Biochemist: The target is PTS sugar transporter subunit IIA from Deferribacterales, or one domain of it: MNLSDYIDGERVILSLSSQDKDSAIREMVSFLDGKNALSDAESALKALFEREKLGSTGVGEEIAIPHAKLAIDDLVMLMAFSEGLPFQSADGKDVKILFLVLAPEKQMNLHLKTLAKISRLVKATDFRDRVLGAKSAQEVCLILREEEQKL

The starting design is a 67-residue minibinder: SAEEFFRNALEIVKNADTVEILRKVYRDYLRMLPKLTAPPFSLLRIVMVEVKPYLDEQAKKEKAANQ

Predicted complex (target, then binder):
């Protein structure tokens, strides 16, 4: 499985307009719903908020990975960017890069592998530093494809 | 070191193809947990929060298969 197969130019928000965590999650779900990527946007939103209640998905170093399991057949993913978003992250820093992951609840191994792969991408490659300089959705997707191949 | 455990554990989960591999890494994570206090280890925590319910489900399936 390649992240770049799920995150194309239609799955990138270069600049979130939201200024807090809850609004950002709503904006990302609304974006996916507008692309007809979700069969039930309200169910997705509810699952994302329930997961956040278990502990913030802000993982530090300006990155968040909001995620949830749904009754869907395949992964739905989105990248979003912000100038700095309060997210109650582990290191107290605002978030600039978000990976939204909606995973099929019947394929929990796929969910685990996806989260682990995103974690390796951001920790073990130049992805974070390169993508913060990206000027377009196409550039984001190119960087993702290039850095993912290093894994 | 804790950083080496962090990197190795994420790689193990990324490539795991058996339940037993995931059980071992989760057990090792729990043993390391008191030492994983720095923010860089939050990525590992995000992943491990999802490993636990997977392992619980597999254990239930194994008990049902043995009954």
């Amino acid at each position: 499985m390649n992240l770049s197969d799920y995150i194309d130019g239609e799955r990138v928000i270069l600049s979130l307009s939201s200024q807090d965590k809850d609004s950002a999650i709503r904006e990302m779900v609304s974006f996916l719903d507008g692309k007809n990527a979700l069969s039930d946007a309200e169910s997705a939103l509810k699952a994302l908020f329930e997961r956040e209640k278990l502990g913030s998905t802000g993982v530090g170093e300006e990155i968040a990975i909001p995620h949830a399991k749904l009754a869907i057949d395949d992964l739905v993913m989105l990248m979003a960017f912000s100038e700095g978003l309060p997210f109650q992250s582990a290191d107290g820093k605002d978030v600039k890069i978000l990976f939204l992951v909606l995973a099929p609840e019947k394929q929990m191994n796929l969910h685990l592998k996806t989260l682990a792969k995103i974690s390796r991408l951001v920790k073990a490659t130049d992805f974070r530093d390169r993508v913060l300089g990206a000027k377009s959705a196409q550039e984001v997707c190119l960087i993702l494809r290039e850095e993912e191949q290093k894994l | 070191s804790a950083e080496e455990f962090f990197r190795n554990a994420l790689e193990i989960v990324k490539n795991a193809d058996t339940v037993e591999i995931l059980r071992k890494v989760y057990r090792d994570y729990l043993r390391m947990l008191p030492k994983l206090t720095a923010p860089p280890f939050s990525l590992l925590r995000i992943v491990m929060v999802e490993v636990k319910p997977y392992l619980d489900e597999q254990a239930k399936k194994e008990k049902a298969a043995n009954q």

Where do they meet?

Structural biologist: The binder's helices 1 and 3 lie against a helical stretch of the target, from M108 to K123, that mixes nonpolar and basic side chains. Helix 3 also reaches target R51, strand residues H67 and K69, and loop residues T57, V59 and D91. Every structure and effect on binding here comes from computation, not experiment.

Biochemist: With R7K, would you call the result a stronger or weaker binder?

Structural biologist: Neither; predicted binding is comparable. In helix 1, R7 puts a positive charge near target R120, while lysine makes no stable contact. Losing that pairing brings no evident gain, so the start remains the working design.

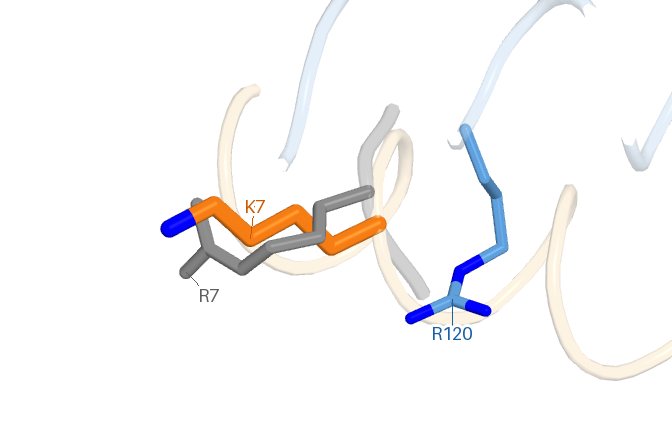
R7K near target R120, with the old side chain gray, the new one orange and the target's residues blue. In every panel, a dashed line is a polar contact in that particular model; the description keeps to bonds found in a majority of the models.

Biochemist: Should P39F be avoided?

Structural biologist: Not necessarily; it's predicted to be neutral here. In helix 3, proline rests on target D91, whereas phenylalanine lies against V59, G60 and E61, and binder P40 picks up target K123. The contacts shift without a net benefit, so proline stays.

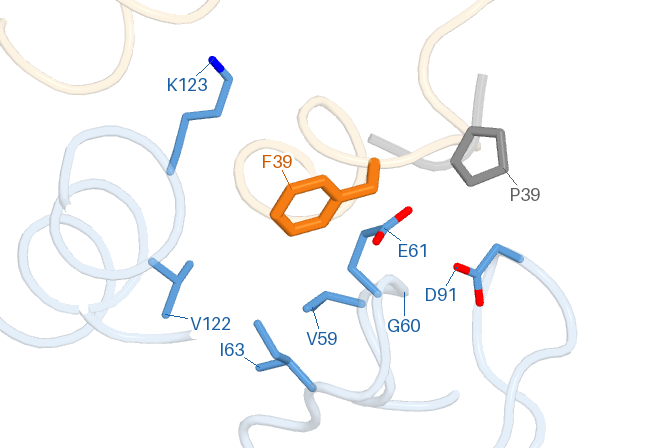
P39F with target V59, G60, E61, D91 and K123.

Biochemist: What's your best estimate: does V47Y strengthen, weaken or preserve binding?

Structural biologist: Weakens, by this prediction. V47, in helix 3, sits against target L115 and A116. The tyrosine design can't be placed reliably, but its large ring may not fit where a compact valine does. Valine stays.

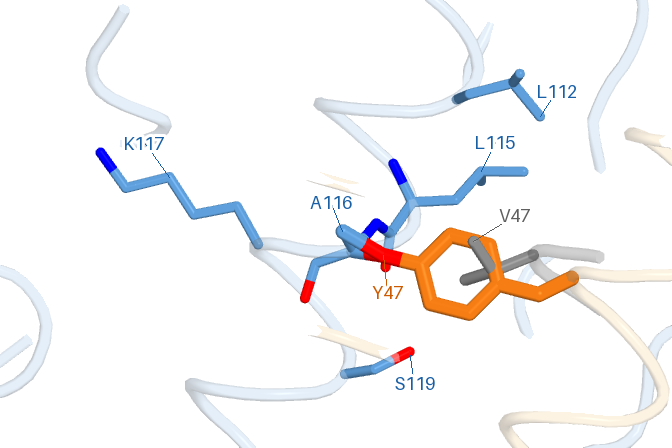
V47Y with target L112, L115, A116 and S119.

Biochemist: How would E50Y change the interaction?

Structural biologist: It would be expected to weaken it. From helix 3, E50 forms salt bridges with target R51 and K69, hydrogen-bonds to H67, and touches H111 and L115. Tyrosine's contacts are uncertain, but a neutral side chain can't form those salt bridges, which probably explains the loss.

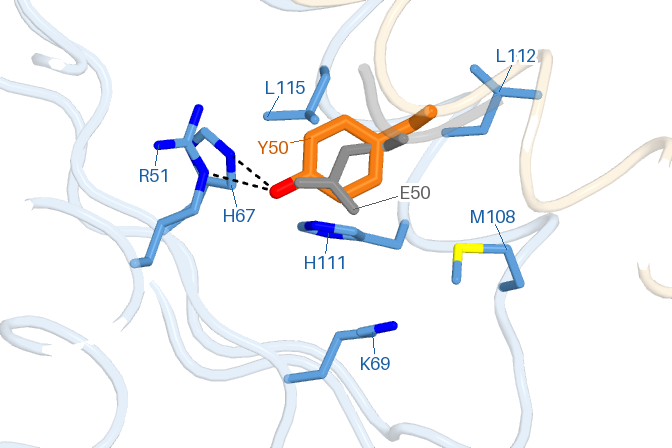
E50Y with target R51, H67, K69, H111 and L115.

Biochemist: Does E50K retain, exceed or fall short of the working design's binding?

Structural biologist: It falls far short in the prediction, again without a dependable bound structure. Lysine would bring a positive charge toward target R51 and K69, so repulsion plausibly adds to the lost attraction. The working design keeps E50.

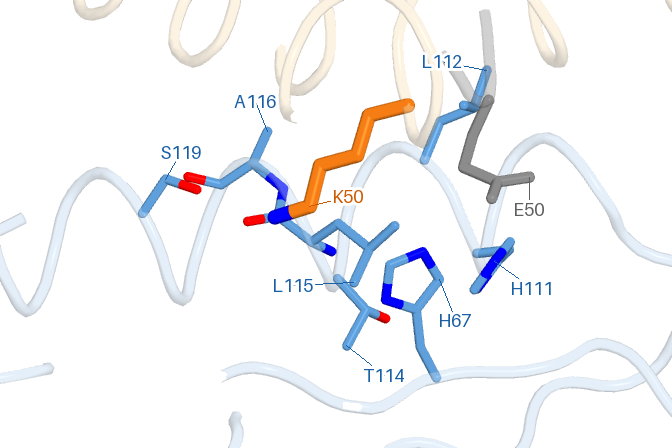
E50K laid onto the earlier design's pose, with target H67, H111, L112 and L115.

Biochemist: Describe the change in predicted affinity from I46L.

Structural biologist: Predicted affinity rises. In helix 3, isoleucine contacts target T57 and V59; leucine keeps both and reaches H67 and L115 as well. Branching farther from the backbone seems to suit this space. Elsewhere, binder E11 gains packing against target R120, while binder E50 loses its packing against target H67. L46 enters the working design.

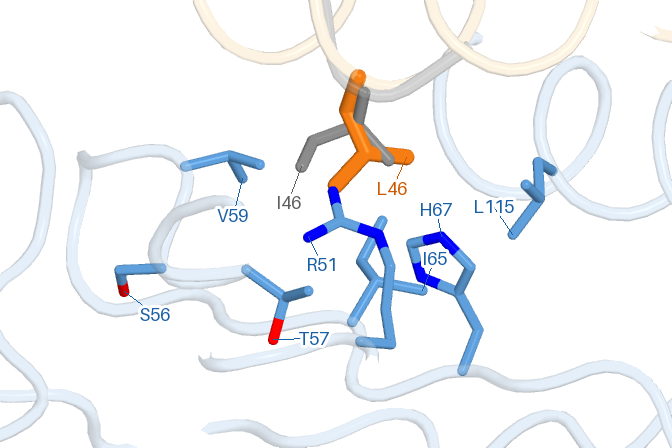
I46L with target T57, V59, H67 and L115.

Biochemist: If S42A were made, would the binder be stronger or weaker?

Structural biologist: Stronger, as modelled. Either residue touches target V59 from helix 3, but alanine is probably a better partner for a nonpolar valine, and it generally favors helices. Binder E57 takes over from P53 in touching target M108, and binder L43 loses target V122. A42 is carried forward.

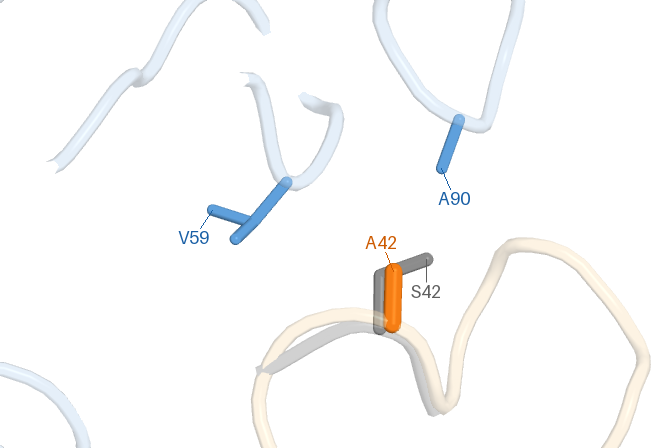
S42A with target V59 and A90.

Biochemist: Should L46T be avoided?

Structural biologist: Yes, predicted binding drops. Leucine spans target T57, V59, H67 and L115, but threonine keeps only V59. Shorter, more polar and branched near the backbone like isoleucine, it apparently lacks the nonpolar reach. Leucine stays.

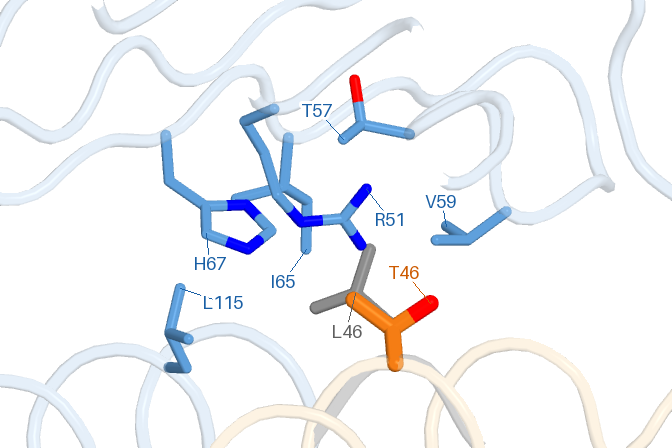
L46T with target T57, V59, H67 and L115.

Biochemist: Would you estimate that L43P strengthens, weakens or preserves binding?

Structural biologist: Strengthens, by the computed estimate. Proline touches target V59, S119 and K123, just as leucine does. Binder D17 gains a salt bridge to target K113, while binder V47, E50 and Y54 lose target A116, H111 and N109, respectively. These contacts don't clearly explain the gain. Proline often disrupts helices, but this early in helix 3 it may steady the backbone. P43 joins the working design.

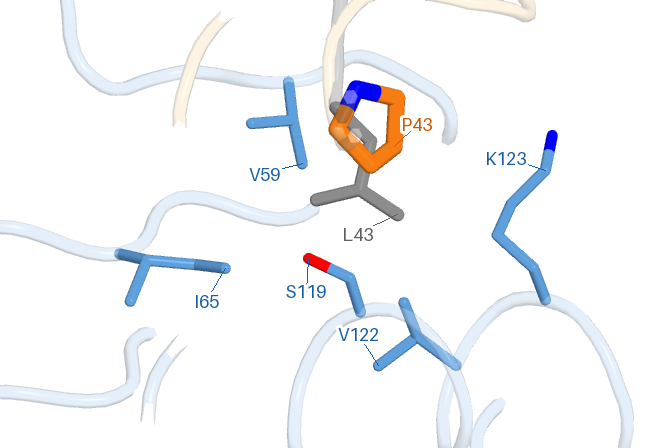
L43P with target V59, S119 and K123.

Biochemist: How would V13F change the interaction with the target?

Structural biologist: It would weaken it greatly, the prediction says. Both side chains meet target L112 and A116 from helix 1. With phenylalanine, though, binder K14 loses target K117, and binder A16 loses its backbone hydrogen bond to target K113. The bulky ring may prop this end of the helix away. Binder P43, V47 and E50 gain contacts with target S119, A116 and H111, respectively, evidently without compensating. Valine stays.

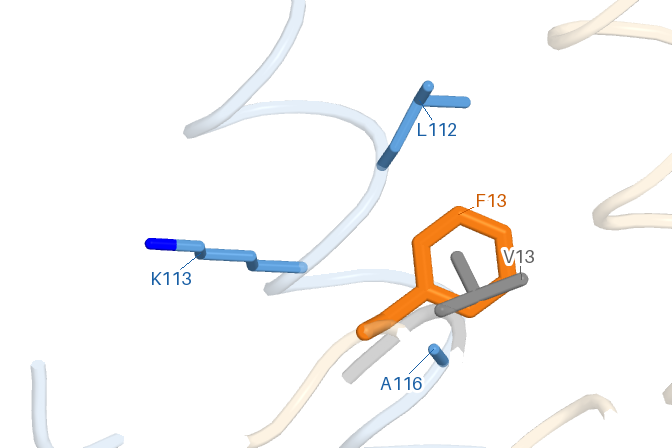
V13F with target L112, K113 and A116.

Biochemist: On the present working design, does P39F retain, exceed or fall short of its binding?

Structural biologist: It falls short, as modelled. Proline and phenylalanine now both touch target A90 and D91, so the contacts offer no clear reason. A change that is neutral in one design can be costly once nearby residues differ. P39 stays.

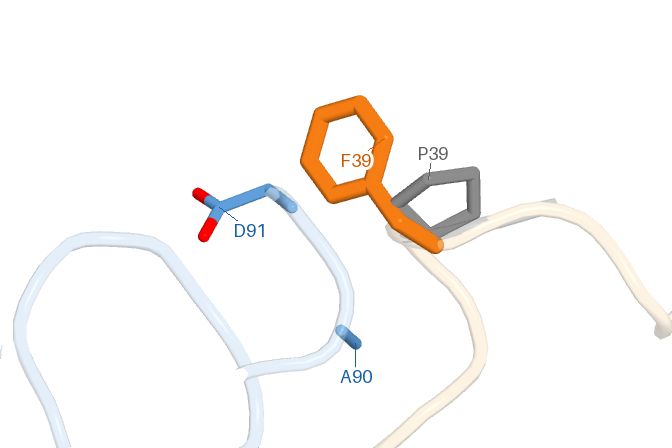
P39F with target A90 and D91.

Biochemist: Describe the change in predicted affinity from F6M and K14D together.

Structural biologist: Predicted affinity rises. Both are in helix 1, where methionine rests on target K123 as phenylalanine does. K14 lies against target K117 and R120; aspartate keeps those contacts, forms salt bridges with both, and adds a backbone hydrogen bond to target K113. Meanwhile, binder E11 trades its salt bridge with target R120 for packing, binder D17 loses its bridge to target K113, and binder V47 regains target A116. Matching an acid to this basic patch plausibly helps, but neither change is isolated, so neither takes the credit. Both are carried forward.

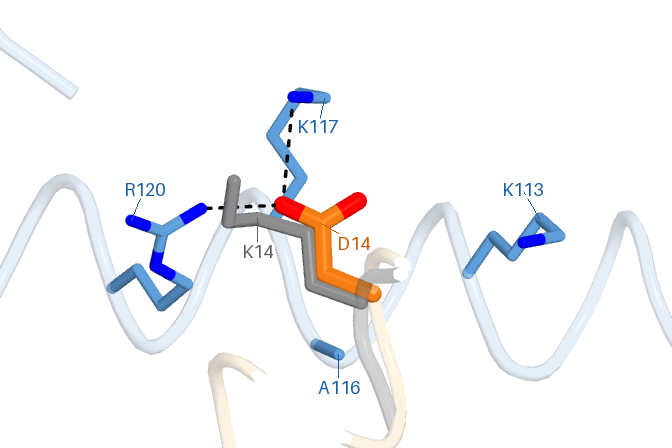
K14D with target K113, K117 and R120.

Biochemist: With N15D, would you call the binder stronger or weaker?

Structural biologist: Far weaker, by prediction. N15, in helix 1, only grazes target K113 and R120, and the aspartate design has no trustworthy placement. An acid might seem suited to those neighbors, so the contacts leave this loss unexplained. Asparagine stays.

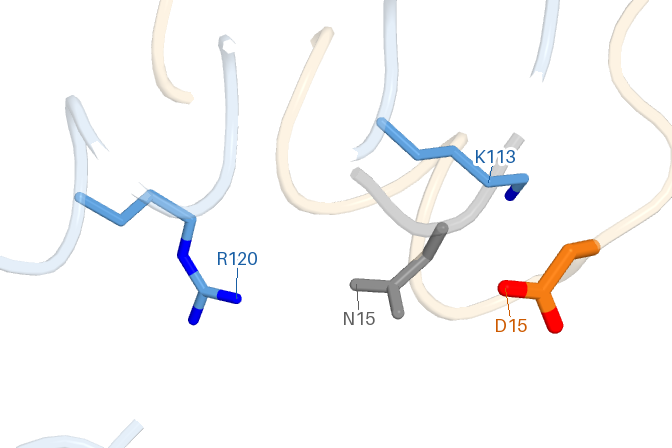
N15D laid onto the earlier design's pose, with target K113 and R120.

Biochemist: Should the combination of D14E and P40E be avoided?

Structural biologist: Not necessarily; its computed effect is neutral. E14 keeps the salt bridges to target K117 and R120 and the backbone hydrogen bond to K113, though it loses the packing against R120. In helix 3, E40 keeps P40's backbone hydrogen bond to target K123. The main interactions survive, and the working design is unchanged.

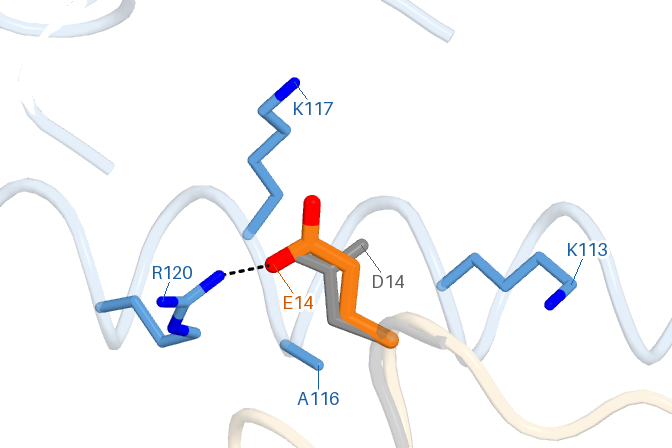
D14E with target K113, K117 and R120.

Biochemist: What's your best estimate of M6R's effect on binding?

Structural biologist: It weakens it, by this prediction. Arginine still lies against target K123, but unlike methionine it puts a positive charge beside that lysine. Repulsion is the likely cost, and M6 stays.

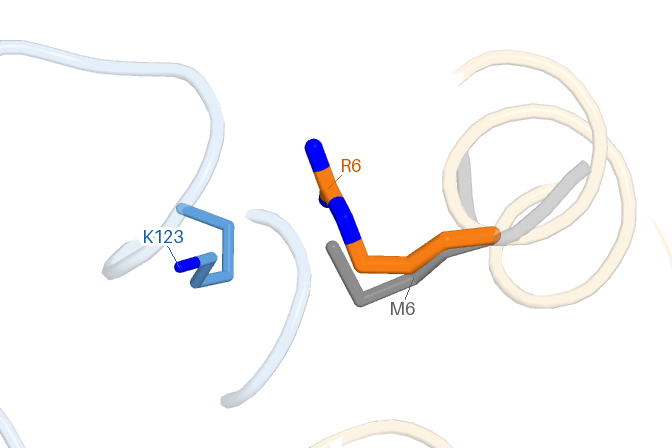
M6R with target K123.

Biochemist: How would N15K change the interaction?

Structural biologist: It isn't expected to change it. In place of asparagine's glancing contacts, lysine brings a like charge near target R120, and binder Y54 gains target N109. Since lysine is tolerated where aspartate is not, simple charge matching can't explain this position. N15 stays.

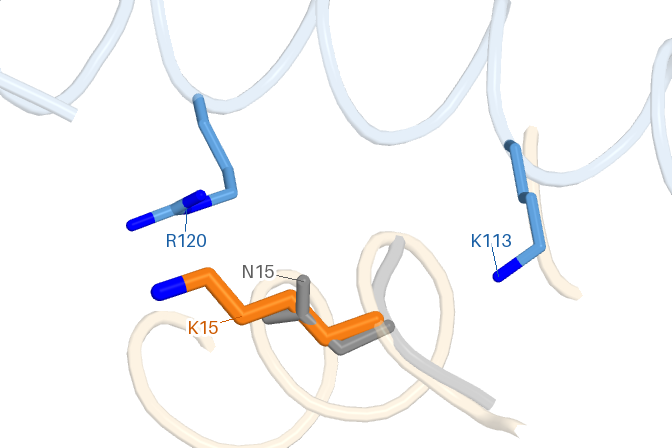
N15K with target K113 and R120.

Biochemist: Which design ranks best overall?

Structural biologist: The one carrying F6M, K14D, S42A, L43P and I46L. Its interface is confidently modelled, and it is predicted to bind far better than the start.

Its sequence is: SAEEFMRNALEIVDNADTVEILRKVYRDYLRMLPKLTAPPFAPLRLVMVEVKPYLDEQAKKEKAANQ

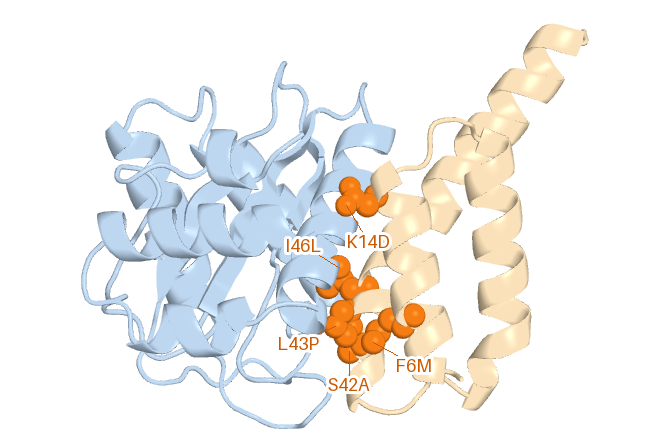
The final complex, with the target pale blue, the binder pale orange and side chains that differ from the start as orange spheres.

Biochemist: So what does this target want from a binder?

Structural biologist: On helix 3, the predictions favor glutamate at 50, facing target R51, H67 and K69, supported by well-fitted nonpolar residues: leucine at 46 reaching target L115, compact valine at 47, and alanine at 42 and proline at 43 against target V59. On helix 1, they favor a small nonpolar residue at 13 and, as a pair, methionine at 6 with an acid at 14 facing target K117 and R120. Binder L10, V51 and Y54 also line the interface, though no design varies them.

The predictions argue against large rings at 13 and 47, tyrosine and especially lysine at 50, threonine at 46, arginine at 6, aspartate at 15 and, with the helix 3 changes in place, phenylalanine at 39.